# Designing a minibinder for methylmalonyl-CoA mutase

The target is methylmalonyl-CoA mutase from Pseudomonadota, possibly just one domain of it.

Target sequence: MTTQNNSAPAGTTSSAPQRIRVLVAKLGLDGHDRGAKVVARILRDAGMEVIYSGLYKTPAQVVDAAIQEDVDVIGVSLLSGSHGPLFGALCQQLRDKGAGHVLVVAGGVIPEQDYAGLLESGVNAIVPQEARSELIVTTIRDMVAARGPI

Starting binder sequence: MTLEEAKAELRKTEARIRQIVEEFRIEFAEGPGESKLAILIKYMFKLKPYNKRQQLLERLIRELEAAMQ

Structure prediction before any mutation:
């Protein structure tokens, strides 16, 4: 509700982009996934708004939450090798519900042989568990920045 | 754009995605370990415009099909 007012004489502009909003979600198998909470902390420290949920288990639940929260990015933590169909369904349902602009990032322990299949399924970015925290942040920032131009 | 043209463009977009993913498979398998992350990042960005085009074409096709009923 609150809009910018002229009560602050400093050259404040209200046109600055909003912070990147990220839904951090867990699909499928419960994992030893303290890493998802660490990722949420890293993204928050980088100035992003993070909605953390360990409760969402299906693509439909994740999509509904992403739309409800109006996120820019869904970060999905992965544990097992049966991910392709779940990610395909997630990406398709986002498009079906008019949220195709929402970027899907796969993180966690992902065997390298699965990368190509995930990319083909429509996953926009993969951030391997061993990647430095700066890579997570810069990947999300760069993907969101590039989203604007069609 | 006609429905038939949109469907043809979607097929071309999907084929291009598969081609880019196959290029990724080859380059990633051949790359030294230190460059594998850079290769992954390169291809994530290479796929981005095609993922977007796929999204838009699928929406357009659904709209055109609905208009024909």
């Amino acid at each position: 509700m609150t809009t910018q007012n002229n009560s602050a004489p400093a050259g404040t502009t209200s046109s600055a982009p909003q912070r990147i909003r990220v839904l951090v979600a867990k699909l499928g198998l419960d994992g030893h996934d303290r890493g998802a909470k660490v990722v949420a902390r890293i993204l928050r420290d980088a100035g992003m708004e993070v909605i953390y949920s360990g409760l969402y288990k299906t693509p439909a639940q994740v999509v509904d939450a992403a739309i409800q929260e109006d996120v820019d990015v869904i970060g999905v933590s992965l544990l097992s090798g049966s991910h392709g169909p779940l990610f395909g369904a997630l990406c398709q349902q986002l498009r079906d519900k008019g949220a195709g602009h929402v970027l899907v990032v796969a993180g966690g322990v992902i065997p390298e042989q699965d990368y190509a299949g995930l990319l083909e399924s429509g996953v926009n970015a993969i951030v391997p568990q061993e990647a430095r925290s700066e890579l997570i942040v810069t990947t999300i920032r760069d993907m969101v920045a590039a989203r604007g131009p069609i | 754009m006609t429905l038939e043209e949109a469907k043809a463009e979607l097929r071309k977009t999907e084929a291009r995605i598969r081609q880019i993913v196959e290029e990724f498979r080859i380059e990633f398998a051949e790359g030294p370990g230190e460059s594998k992350l850079a290769i992954l990042i390169k291809y994530m960005f290479k796929l981005k415009p095609y993922n977007k085009r796929q999204q838009l074409l699928e929406r357009l096709i659904r709209e055109l099909e609905a208009a024909m009923q």

All structures here are computed models of the binder with its target, and every binding outcome is a prediction from them, not a measurement.

## Around the rim of the interface

What happens when the starting binder, our initial parent sequence, takes the mutations R25W and Q55T?

Result: The pair is predicted to impair binding severely. In the parent, R25 on the binder's first helix rests against target A116, and Q55 on its second helix meets target loop residue G100. The candidate cannot be placed reliably, and neither mutation can be singled out.

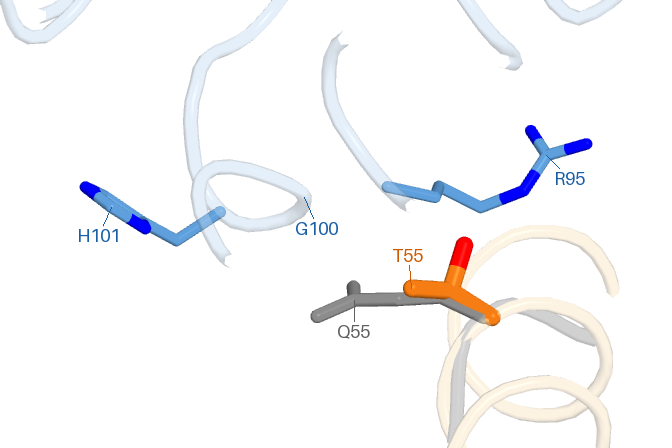
Q55T overlaid on the parent's pose near target R95, G100 and H101, with the old side chain gray, the new one orange and target residues blue. In every panel, a dashed line is a polar contact in that particular model; the text goes by what most predictions agree on, which may be fewer bonds.

What does F45R do on the second helix?

Result: It is expected to hurt. F45 lies against target D142 and M143, whereas arginine finds no lasting partner, even with an aspartate nearby. Binder K48 also loses its hydrogen bond to the M143 backbone, and binder L37 leaves target L135. This patch seems to prefer a broad nonpolar ring to a flexible charge.

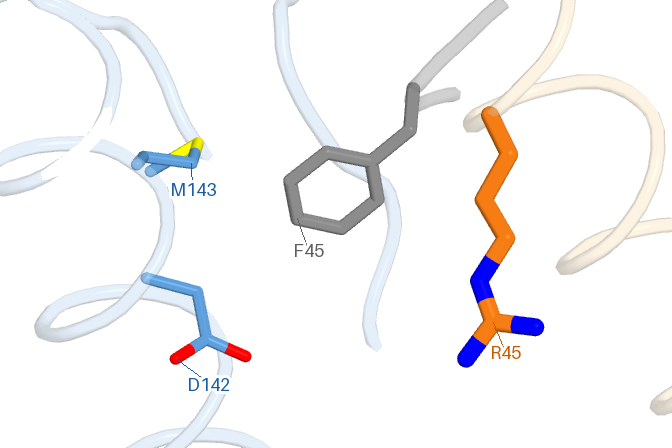
F45R beside target D142 and M143.

How do K36F and I41D fare together?

Result: The modelled interaction gets much weaker. Originally K36 grazes target E112 and I41 grazes target L135; now no dependable binding arrangement emerges. Removing a positive charge beside glutamate and adding a negative one beside leucine could each be costly.

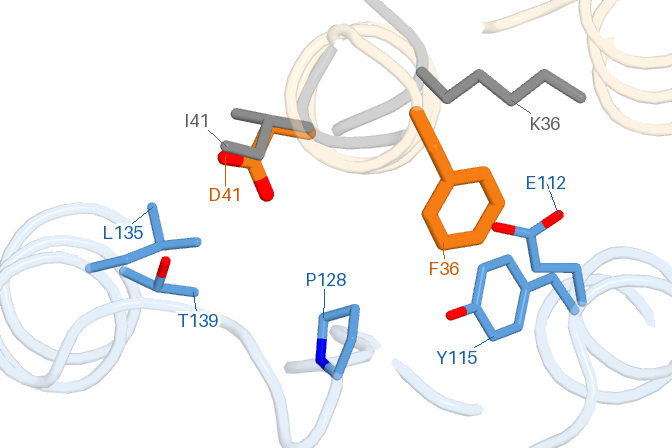
K36F and I41D overlaid on the parent's pose, with target E112, Y115, P128, L135 and T139.

What about R25P with R59L?

Result: This candidate is expected to reduce affinity sharply. P25 only brushes target A116, where arginine sat firmly, while position 59 has no regular target contact before or after. Proline lacks the backbone NH that a helix needs, which makes it the likelier cause, though the pairing leaves that open.

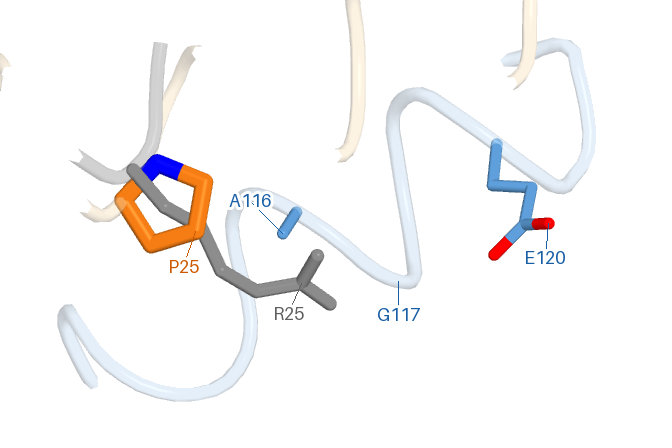
R25P near target A116, G117 and E120.

Does R62K make a difference?

Result: Predicted binding stays about the same, and the parent is kept. R62 forms a salt bridge with target D96; lysine instead leans on D96 and hydrogen-bonds to its backbone. Either long, basic side chain appears to suit this spot.

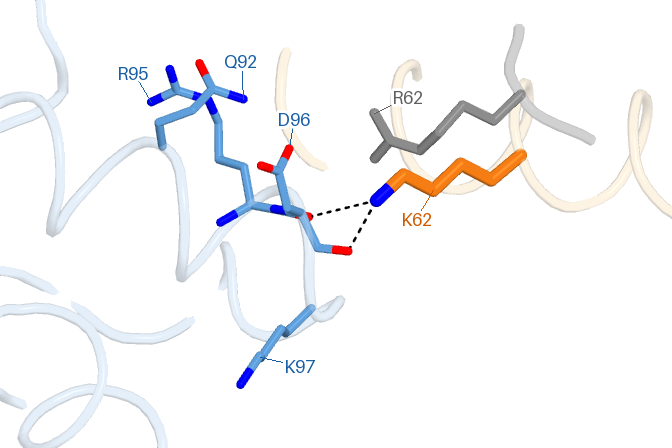
R62K with target Q92, R95, D96 and K97.

What follows from K36E alone?

Result: The mutation is predicted to impair binding greatly. K36 only skims target E112, yet with glutamate here the model finds no trustworthy placement. Both replacements tried at 36 remove a positive charge, suggesting that it matters near E112, and glutamate may add repulsion.

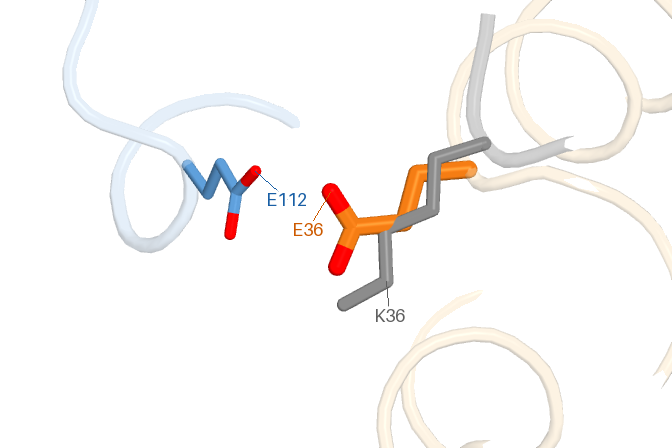
K36E and target E112.

## Along the binder's second helix

How does the binder respond to N51L and L56M?

Result: The modelled interaction gets weaker. Position 51 trades a light touch on target N124 for packing against target G122, and position 56 gives up its faint contact with target I150. Binder V21 also loses target L119, and K48 its backbone hydrogen bond. The new leucine contact apparently fails to compensate, but the mutations' separate effects are unknown.

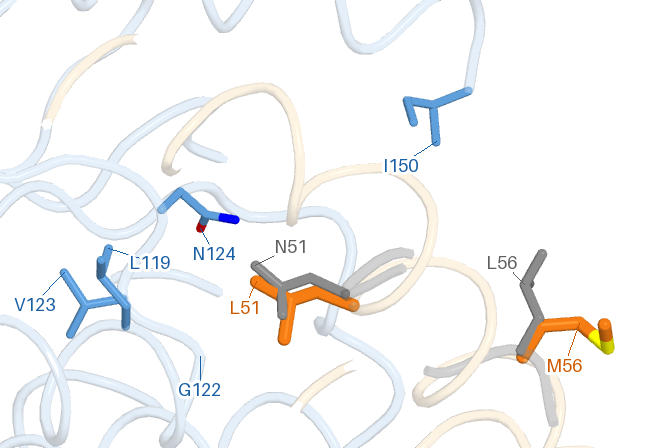
N51L and L56M with target L119, G122, V123, N124 and I150.

What if L56M is paired with L40R?

Result: A large drop in affinity is expected. L40 nestles among target Y115, I126 and P128, while L56 hardly reaches target I150; the candidate has no reliable bound position. Burying a charge among those largely nonpolar residues is a plausible cause, although L40R is not tested alone.

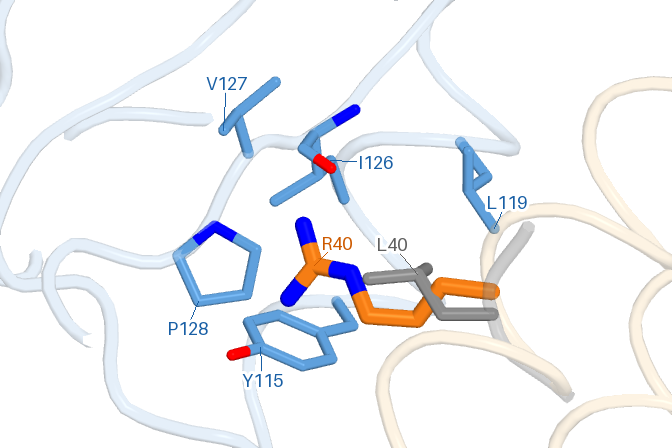
L40R overlaid on the parent's pose among target Y115, L119, I126, V127 and P128.

What is the effect of L37V with F45L?

Result: Together they are expected to hurt a great deal. L37 contacts target P128 and L135, but valine only just reaches L135. L45 no longer holds target D142 or M143, and binder K48 loses its hydrogen bond. Both replacements are hydrophobic but smaller, so reach probably matters as well as chemistry.

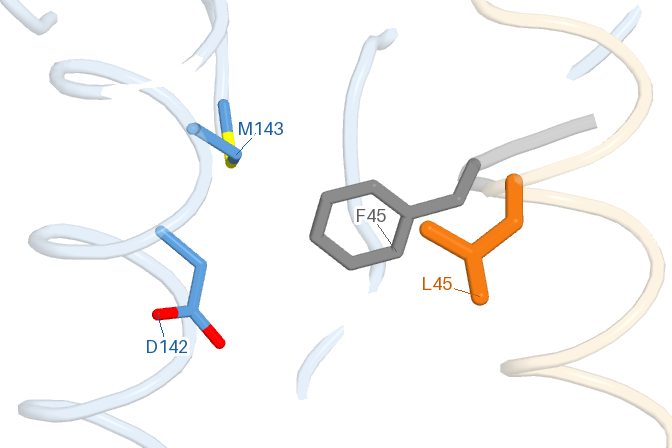
F45L beside target D142 and M143.

Where do F24Y and E58D lead, with one mutation on each helix?

Result: They are predicted to impair binding. Like phenylalanine, Y24 sits against target Y115, A116 and L119. The shorter D58 keeps the salt bridge to target R95 and also packs against it. With these partners retained, the contacts offer no clear explanation.

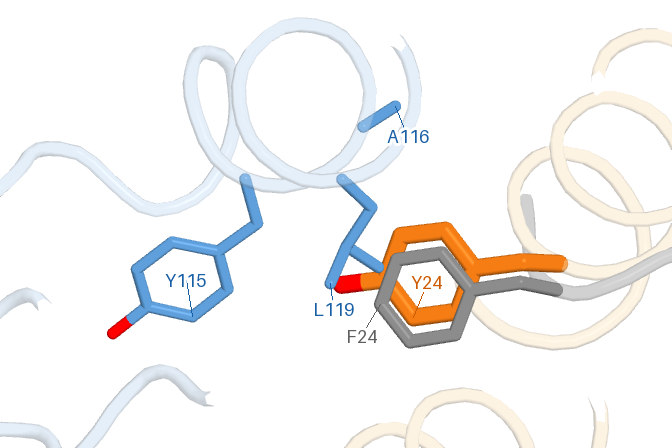
F24Y with target Y115, A116 and L119.

What does L40M do by itself?

Result: The modelled interaction becomes far weaker. Methionine keeps target Y115 and I126 but loses P128. Binder M44 gains a contact with target N124, while K48 loses its hydrogen bond. Since both replacements at 40 are unbranched and flexible, leucine's compact, branched shape may be what fits this site.

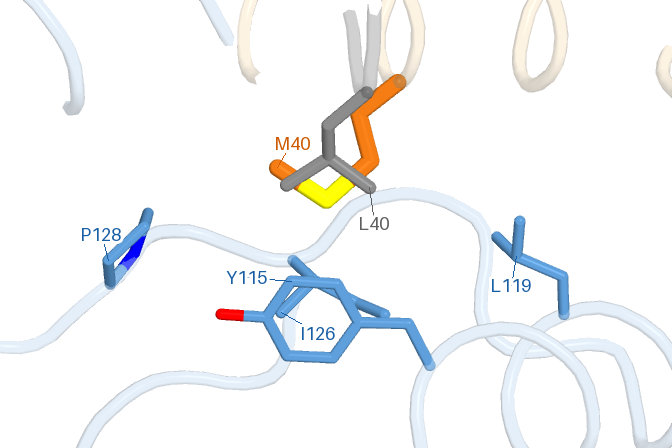
L40M among target Y115, L119, I126 and P128.

## The binder's first helix

How do F24I and Q55L turn out?

Result: They are expected to reduce affinity substantially. The parent sets F24 against target Y115, A116 and L119, and Q55 against target G100; the candidate's placement is uncertain. Isoleucine lacks the flat ring and leucine the polar amide, and either loss could contribute.

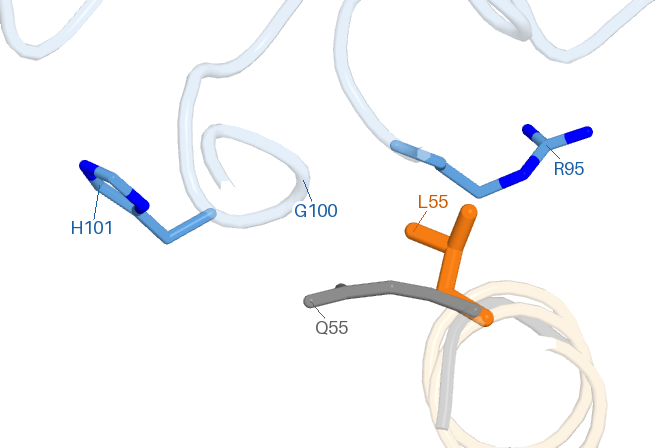
Q55L overlaid on the parent's pose near target R95, G100 and H101.

What about a larger ring, F24W?

Result: Tryptophan is predicted to impair binding badly. The packing of F24 against target Y115, A116 and L119 gives way to a complex that cannot be modelled with any assurance. The double ring may be too bulky here.

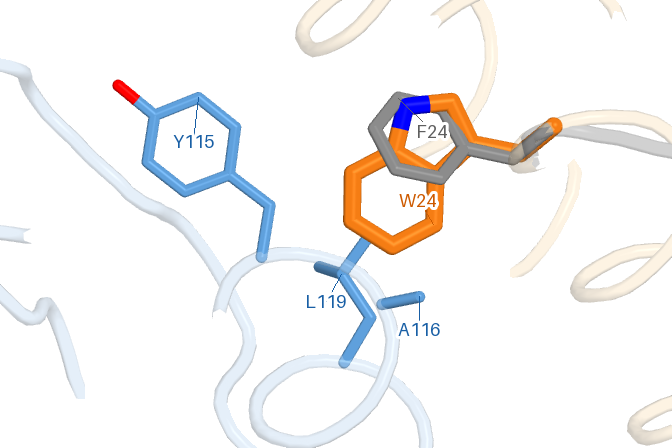
F24W overlaid on the parent's pose, with target Y115, A116 and L119.

And F24Y on its own?

Result: It is expected to hurt, though less than tryptophan. Tyrosine retains target Y115, A116 and L119, and binder Q55 gains target H101, so lost contacts are not the explanation. Perhaps the hydroxyl is awkward to accommodate. F24Y could account for the earlier setback with E58D, and the variants at 24 collectively suggest a close fit to phenylalanine.

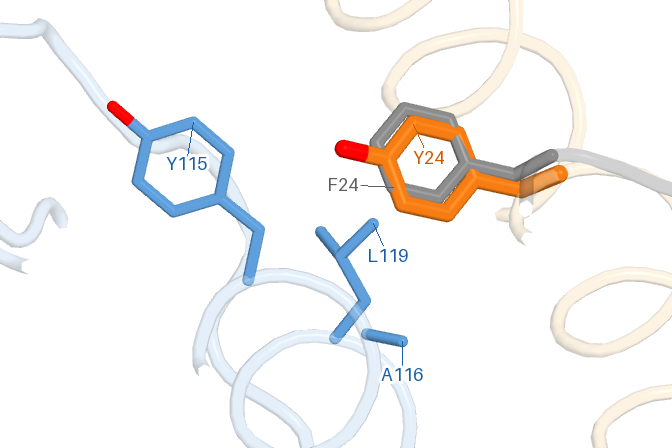
The single mutation F24Y against target Y115, A116 and L119.

What happens with R25M?

Result: Predicted affinity falls steeply. Methionine rests on target A116 just as arginine does, so the contacts do not reveal why. All the replacements tried at 25 remove a positive charge, which may complement this acidic stretch of the target or stabilize the binder itself.

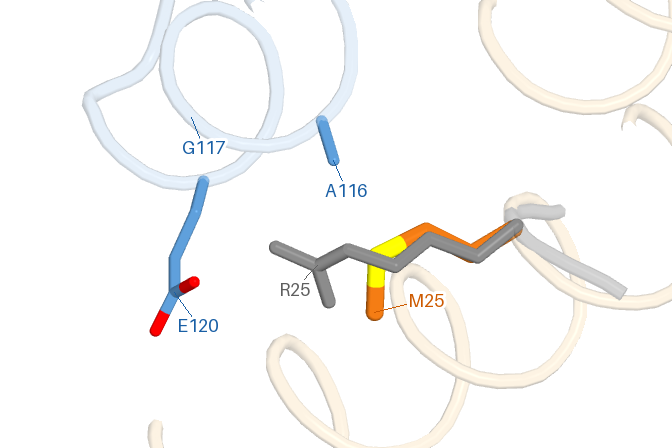
R25M near target A116, G117 and E120.

What comes of R18D?

Result: The modelled interaction weakens. R18 lightly touches target E120, and aspartate puts a like charge close to it, making repulsion a likely cause. Elsewhere, binder K52 gains a hydrogen bond to the target R147 backbone and Q55 meets target H101, while K48 loses its hydrogen bond.

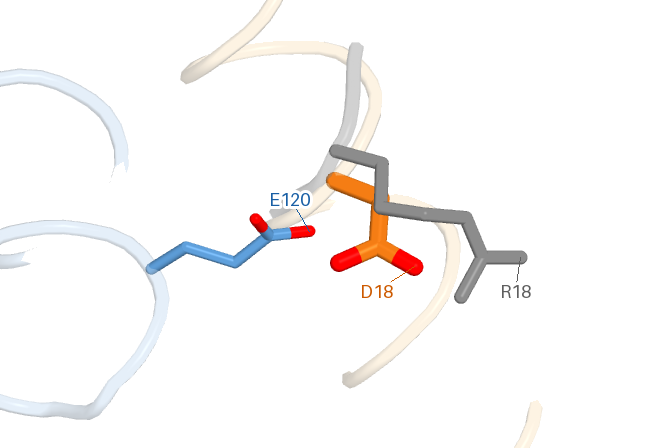
R18D beside target E120.

## Facing the target's strand and adjoining helix

What do M44Q and R59K do together?

Result: They are predicted to improve binding, and this candidate becomes the parent sequence. M44 packs against target strand residues A125 and I126. Glutamine keeps the A125 contact and hydrogen-bonds to the I126 backbone, which methionine cannot readily do. Position 59 has no consistent target partner either way, so Q44 is the likelier source, though it is not isolated. The gain comes even as binder F45 loses target D142 and M143, and K48 its hydrogen bond to the M143 backbone.

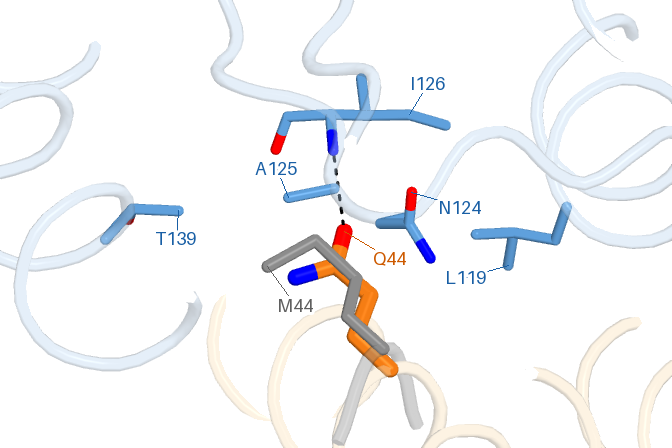
M44Q with target L119, N124, A125, I126 and T139.

What does K48L do in this parent?

Result: It is expected to enhance affinity, and it is carried forward. K48 now merely brushes target D142 and A146, whereas leucine settles against M143 and A146. Binder F45 regains D142 and M143 and adds A146, although binder K36 loses a salt bridge that it makes with target E112 in the parent. Leucine probably suits this nonpolar helix face better than a loosely engaged lysine, and may help seat the neighbouring ring.

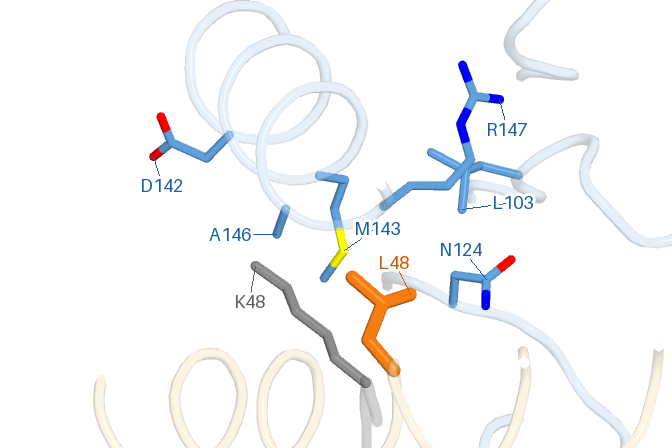
K48L with target L103, N124, D142, M143, A146 and R147.

## What the target wants from a binder

The best design carries M44Q, K48L and R59K. It is predicted to bind far better than the starting sequence, and its interface is modelled with confidence.

Final binder sequence: MTLEEAKAELRKTEARIRQIVEEFRIEFAEGPGESKLAILIKYQFKLLPYNKRQQLLEKLIRELEAAMQ

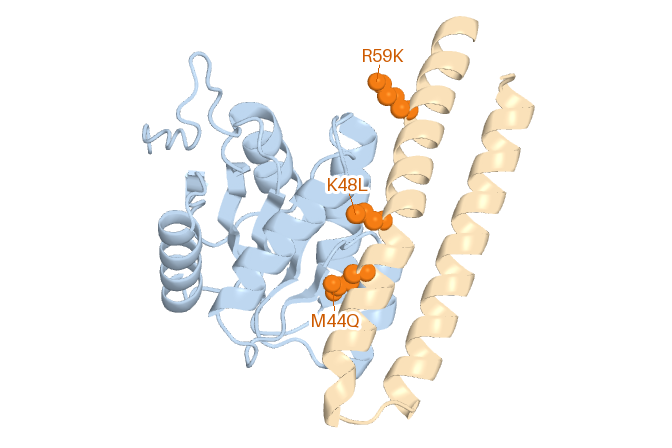
The whole final complex, with the target pale blue, the binder pale orange and the side chains that differ from the start as orange spheres.

The predictions favor closely fitted hydrophobic side chains across the centre. Binder V21, F24, F28 and L47 cover the target helix bearing Y115, A116 and L119, with phenylalanine preferred at 24. Binder L37 and L40 meet target P128, with L40 also reaching Y115 and I126. Binder F45 and L48 share the target's M143 and A146.

Polar side chains appear useful where they have a partner. Binder Q44 hydrogen-bonds to the target I126 backbone, N51 to target N124, and K52 to the target R147 backbone. At the rim, the models support keeping binder R18, R25 and K36 near the target's acidic helix, an acid at 58 opposite target R95, and arginine or lysine at 62 beside target D96.

The predictions argue against acids facing target E112 or E120, charges at binder positions 40 and 45, and proline within the first helix. They also discourage reshaping the central side chains, since even F24Y and L40M are expected to weaken binding.